The target is a DUF2470 domain-containing protein from Cyanobacteriota.

Target sequence: MSGSISKNISDRICKHMNEDHIDALLIYAQVYGSVEDASAAQMQAIDNHGMDLNVQVFDGAAVPVRINFDHTLSDAEDAHHTLIEMVKRARQSPRSPHQAMSKSRL

Starting nanobody, numbered sequentially along the chain: QLQLVESGGGLVQAGGSMRLSCAASGSIIKYTMGWHRQAPGKQRELVAAIFRRFTIYDDSVKGRFTISRDNTKNTVYLQMNSLKVEDTAVYYCARPRELLSYSYYWGQGTQVTVSS

A model of the two together, with the target as the first chain:
Amino acid sequence: MSGSISKNISDRICKHMNEDHIDALLIYAQVYGSVEDASAAQMQAIDNHGMDLNVQVFDGAAVPVRINFDHTLSDAEDAHHTLIEMVKRARQSPRSPHQAMSKSRL
Amino acid sequence: QLQLVESGGGLVQAGGSMRLSCAASGSIIKYTMGWHRQAPGKQRELVAAIFRRFTIYDDSVKGRFTISRDNTKNTVYLQMNSLKVEDTAVYYCARPRELLSYSYYWGQGTQVTVSS
Repeated sequence: MSGSISKNISDRICKHMNEDHIDALLIYAQVYGSVEDASAAQMQAIDNHGMDLNVQVFDGAAVPVRINFDHTLSDAEDAHHTLIEMVKRARQSPRSPHQAMSKSRL
Repeated sequence: QLQLVESGGGLVQAGGSMRLSCAASGSIIKYTMGWHRQAPGKQRELVAAIFRRFTIYDDSVKGRFTISRDNTKNTVYLQMNSLKVEDTAVYYCARPRELLSYSYYWGQGTQVTVSS
């Protein structure tokens, strides 16, 4: 059965990401949060459906950004794998190719 | 396998300055790089971390230490100013082994000794 991501699990993931994986946090904000100019990001919480970031652009105030996952997480291990896959996909998939393949109708 | 090699440690008087270097055998551009330290009888602790322009410092070193990197040399630096006896430790460079990993590549460490 799926495990709920408790507050304790969320806090542990947030601490790990905020201390050791600053690179990933910026990518989540820039690519999935659509804040292309993000200069800093911190993870505030993660749940079974997504994560909450505080995101800054230069010296501006941090603003909350919600990023939803493409599936409901089953447990903390799924959270870890999902977060890894999101970074990998963002680093390997430049935005230009999908725009060139778009077709305009009418 | 990534190799990390720290250098630049030694003996310095309190109030002095020292610069540590960490040379990596492979690319570090996509990773958060960190300096950690371990004083005698204490657990290893994060001192500073860097990715691009974003930096984090332990409160005990904020304003005195500066972490920086040179991506063309795959090298991370720690500039330490206004050194205190409490800064005496072995200093280690670290990189996560893979994305979001809880395990790290560590260097062998470089001793920093601050005398009063």

All structures and effects on binding described here are computed, not measured.

What happens when the nanobody takes T to F at position 32, in CDR1, and L to T at position 100, in CDR3? The starting design has no reliable placement on the target, so neither original residue has contacts we can assign. This variant scores below the start. Its own placement is also uncertain, leaving no structural explanation.

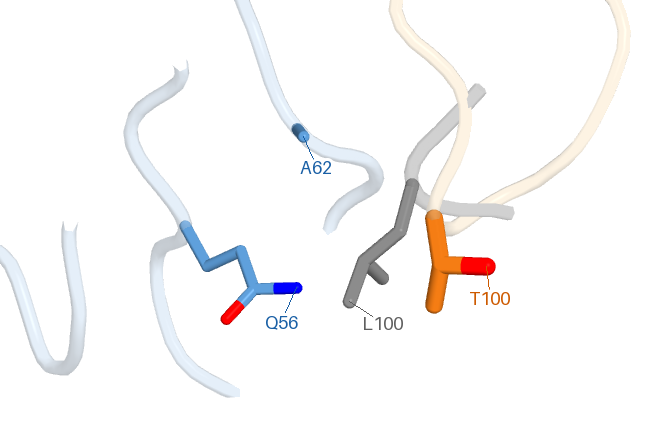
L to T at position 100 near target Q56 and A62, with the old binder laid onto the new pose (old side chain gray, new one orange, target residues blue). Dashes in these pictures mark polar contacts in a single prediction; the discussion ignores those that don't recur across predictions.

How does the start respond to three milder mutations, one per loop: T to S at position 32, F to L at position 54 in CDR2, and L to I at position 99 in CDR3? The modelled interface deteriorates. Each swap keeps its polar or hydrophobic character, but without a dependable pose their effects cannot be traced.

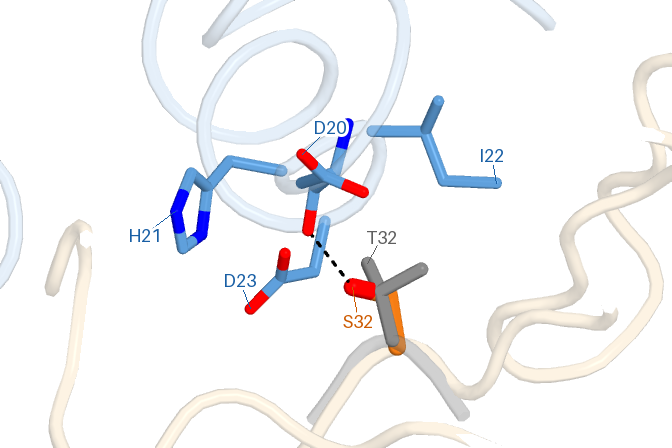
T to S at position 32, with target D20, H21, I22 and D23.

What about F to I at position 51 in CDR2, together with L to D at position 100 and Y to F at position 102 in CDR3? The result scores below the start. It gives up a ring and a hydroxyl and adds a negative charge, but where these groups would meet the target is unresolved.

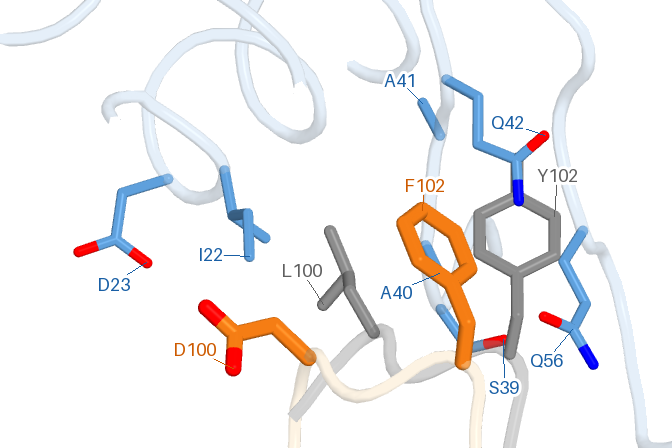
L to D at position 100 and Y to F at position 102 near target I22, D23, S39 and A40, with the old binder laid onto the new pose.

Does it help to shrink three hydrophobic side chains, with F to V at position 54 and I to V at position 56 in CDR2, plus L to S at position 100? No, the modelled interface deteriorates. No convincing pose emerges, and the loss cannot be pinned on any one mutation.

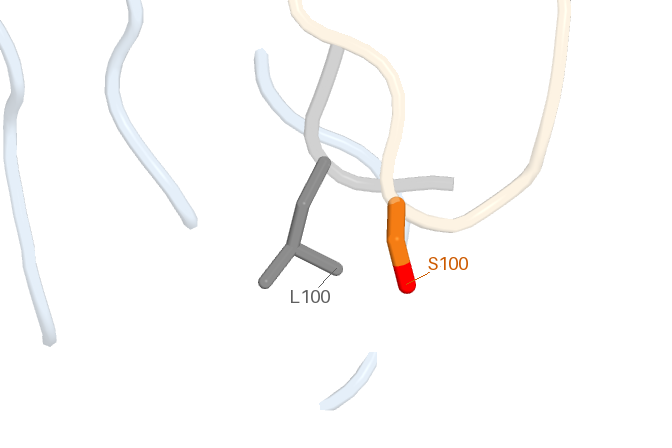
L to S at position 100, with the old binder laid onto the new pose and no target residue close enough to draw.

What comes of T to S at position 32, I to E at position 56, and Y to F at position 104 in CDR3? This combination scores below the start, which remains the current lead. The predicted complex is too uncertain to say why.

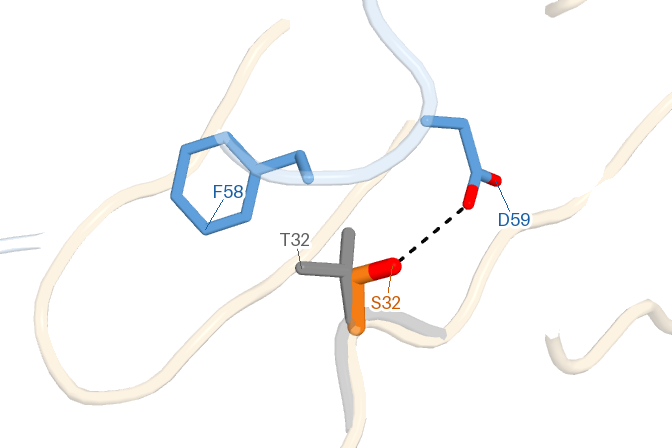
T to S at position 32 near target F58 and D59, with the old binder laid onto the new pose.

How does L to R at position 100 fare on its own? The modelled interface deteriorates. There are no trustworthy contacts to inspect, but this single mutation suggests that the position suits a hydrophobic leucine better than a long, positively charged side chain.

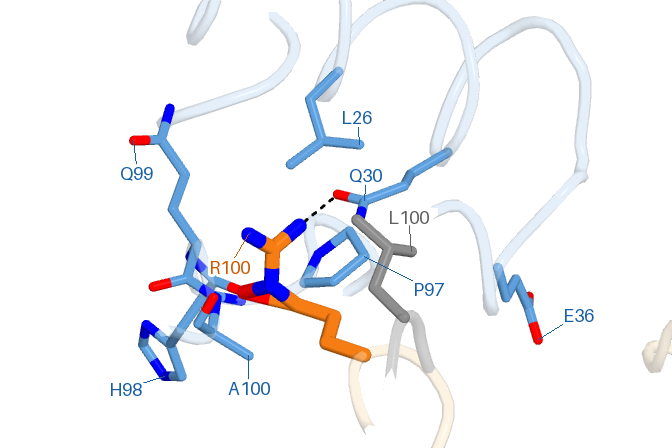
L to R at position 100 near target L26, Q30 and E36, with the old binder laid onto the new pose.

And F to T at position 54, which replaces a large CDR2 ring with a small, branched side chain? This variant scores above the start and becomes the current lead. The nanobody now has a well-defined predicted pose, with its T54 resting against target I22. The phenylalanine may have been too bulky for this arrangement. Leucine and valine are smaller too, but both came with other mutations that could have masked a benefit.

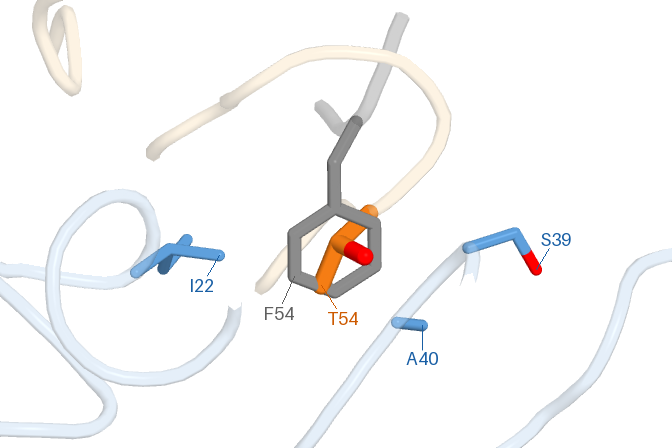
F to T at position 54, with target I22, S39 and A40.

What if this lead takes K to D at position 30 in CDR1, with R to G at position 53 and T to I at position 54 in CDR2? Beforehand, binder K30 only grazes target D23 and R91, R53 brushes target F58, and T54 sits on target I22. The modelled interface improves, and all three mutations carry forward.

Binder I54 keeps target I22 and also reaches L26 on the same helix, along with the strand residues S39 and A40. Binder D30 stays peripheral, G53 has no lasting contact, and R52 loses its packing against target L26. Isoleucine filling the space between helix and strand is a plausible reason for the gain, though its share is not isolated.

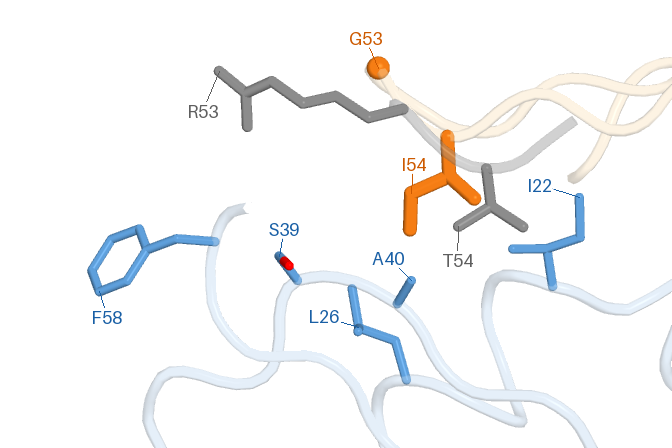
T to I at position 54 and R to G at position 53, with target I22, L26, S39, A40 and F58.

What does removing one hydroxyl do, through Y to F at position 104? The tyrosine lies against target D20 and hydrogen bonds to it. The variant scores above the current lead and replaces it. Binder F104 keeps the packing without the hydrogen bond, and binder T32 also loses its bond to the backbone of target D20. These contacts do not explain the gain, a reminder that a hydrogen bond in a model need not be a net benefit.

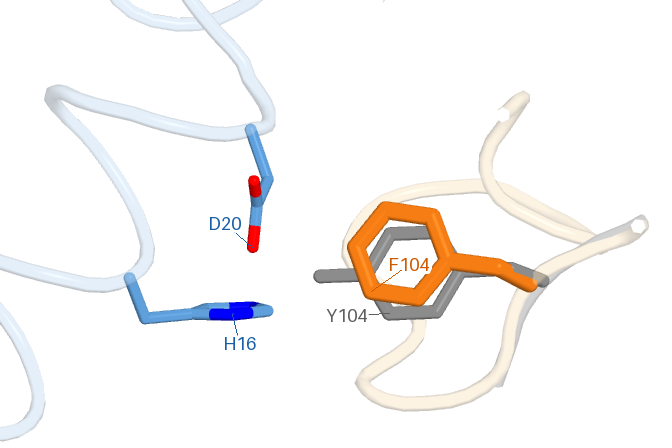
Y to F at position 104, with target H16 and D20.

How do D to Y at position 30 and F to R at position 104 work together? Binder D30 hardly reaches target D23, while F104 leans on target D20. The modelled interface improves, so both mutations join the current lead.

Binder Y30 is still marginal, but R104 forms a salt bridge with target D20. That aspartate also regains its backbone hydrogen bond with binder T32 and picks up packing from binder P96, while binder I56 loses contact with target I22. Pairing opposite charges is the likeliest explanation, although Y30 could contribute.

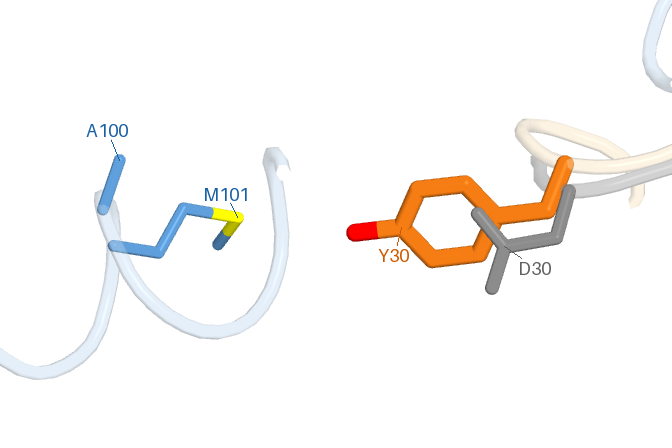
D to Y at position 30, with target A100 and M101.

What happens with R to Y at position 104, putting the original residue in place of the salt bridge to target D20? This variant scores far below the current lead, so arginine stays. The tyrosine hydrogen bonds to and lies against target D20, but binder P96 no longer packs there. Since only one residue changes, this supports the idea that the aspartate is better matched by a positive charge than by a neutral hydrogen bond donor.

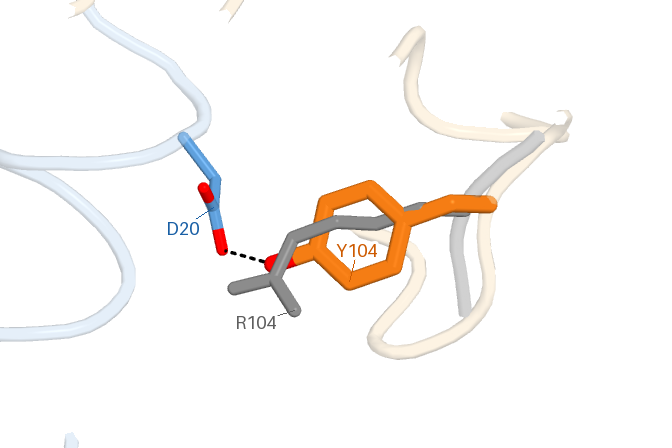
R to Y at position 104, with target D20.

How does CDR2 respond to A to I at position 49, F to I at position 51 and I to N at position 56? Binder A49 just skims target E19 and I22, F51 covers target I22, D23 and L26, and I56 rests on target E19. The modelled interface deteriorates sharply, and the nanobody can no longer be placed reliably. Losing the broad ring, crowding position 49 or making position 56 polar could each be responsible.

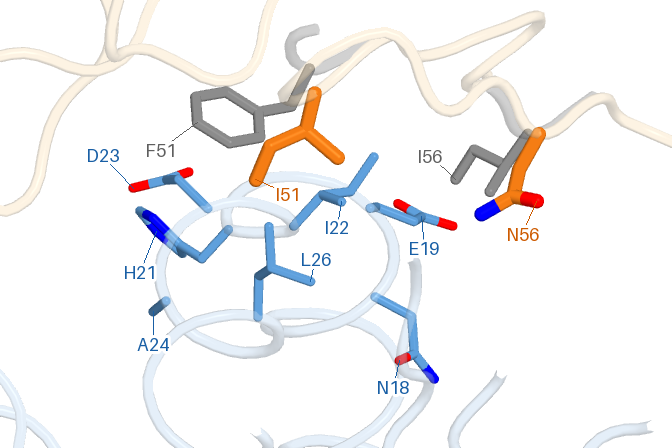
F to I at position 51 and I to N at position 56 near target E19, I22, D23 and L26, with the variant laid onto the earlier design's pose.

What is the effect of removing a CDR3 side chain, with L to G at position 100? The leucine nestles among target M17, H21, L83 and I84, and its backbone hydrogen bonds to target H16. The variant scores far below the current lead. Glycine makes only glancing contact with target H16, H21 and I84, the pose shifts, and binder L99 comes away from target K88. Leucine probably anchors the loop in a largely hydrophobic pocket, which fits the poorer showing of every earlier variant that replaces it.

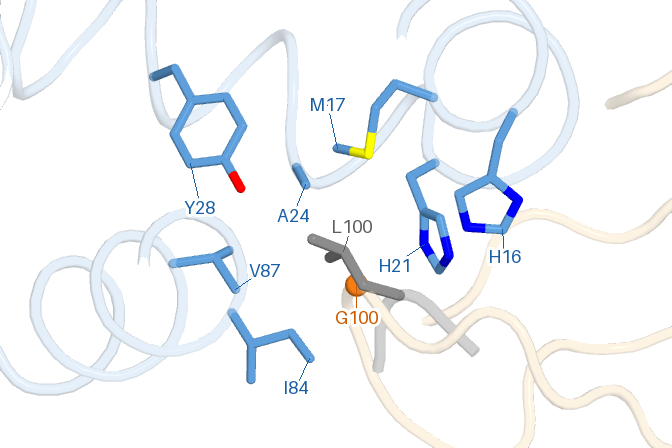
L to G at position 100, with target residues including H16, M17, H21 and I84.

What about Y to P at position 102, further along that loop? The tyrosine packs against two target histidines, H16 and H80. Here the modelled interface deteriorates greatly, and the current lead stands. Proline scarcely reaches either histidine. The likely cost is the lost aromatic surface, and proline's restricted backbone may also suit the loop poorly.

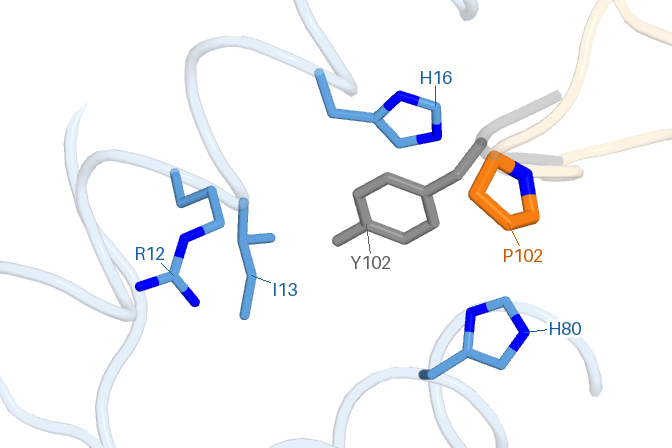
Y to P at position 102, with target R12, I13, H16 and H80.

How does a more polar face perform, with A to R at position 49, F to R at position 51 and L to N at position 100? Binder A49 lies at the edge of target E19 and I22, F51 spans target I22, D23 and L26, and L100 fills the pocket around target M17 and I84. This variant scores far below the current lead and has no dependable pose. Target acids lie near both CDR2 positions, but any attraction to arginine seems unable to offset the loss of two hydrophobic anchors.

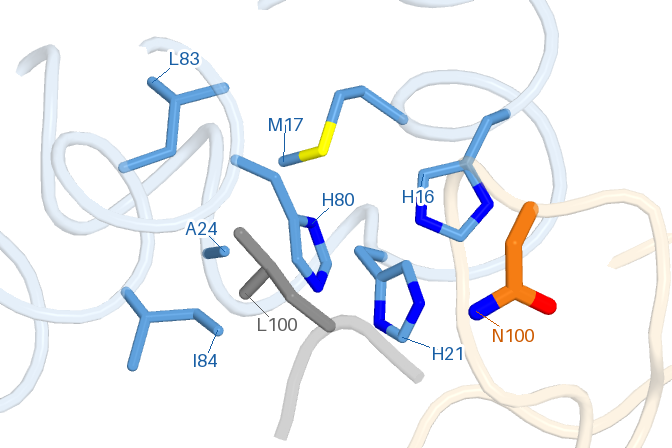
L to N at position 100 near target M17, H21, L83 and I84, with the variant laid onto the earlier design's pose.

What follows from T to S at position 32, A to V at position 49 and Y to V at position 102? Binder T32 packs against target D20 and I22 and hydrogen bonds to their backbones, as well as to the backbone and side chain of D23. Binder A49 lightly touches target E19 and I22, and Y102 meets target H16 and H80.

The modelled interface deteriorates severely, and the placement becomes uncertain. Losing the ring at position 102 would fit the proline result, but the missing threonine methyl or the added bulk at position 49 may also matter.

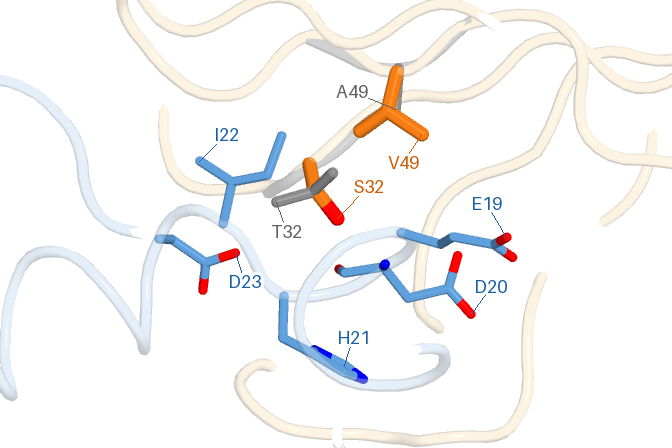
T to S at position 32 and A to V at position 49 near target E19, D20, I22 and D23, with the variant laid onto the earlier design's pose.

The best design overall scores far above the start and has a confidently predicted interface. It differs by K to Y at position 30, R to G at position 53, F to I at position 54 and Y to R at position 104.

Its sequence: QLQLVESGGGLVQAGGSMRLSCAASGSIIYYTMGWHRQAPGKQRELVAAIFRGITIYDDSVKGRFTISRDNTKNTVYLQMNSLKVEDTAVYYCARPRELLSYSRYWGQGTQVTVSS

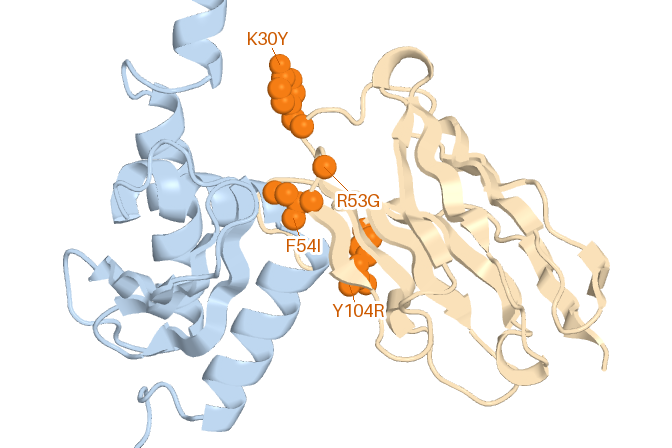
The whole final complex, with the target pale blue, the binder pale orange and side chains that differ from the start as orange spheres.

Against this target, the predictions favor hydrophobic packing from CDR2 and CDR3 around a polar center. In CDR3, they call for leucine at position 100 among target M17, H21, L83 and I84, and an aromatic ring at position 102 against target H16 and H80. Supporting these, binder L99 covers target V87 and K88, P96 meets target D20 and H21, and the backbone of S101 hydrogen bonds to target H21.

In CDR2, they favor phenylalanine at position 51 over target I22, D23 and L26, and a branched, moderately sized residue such as isoleucine at position 54, reaching target S39 and A40. Binder I56 and framework L46 rest on target E19. At the center, the preferred arrangement has threonine at position 32 bonding to the target backbone and D23, and arginine at position 104 pairing with target D20. Binder positions 30 and 53 make little direct contact.

The predictions argue against small, polar or charged replacements at position 100, proline at 102, a bulky ring at 54 and tyrosine in place of arginine at 104. Enlarging position 49 or replacing binder T32, F51 or I56 also looks risky, though that evidence comes only from combined mutations.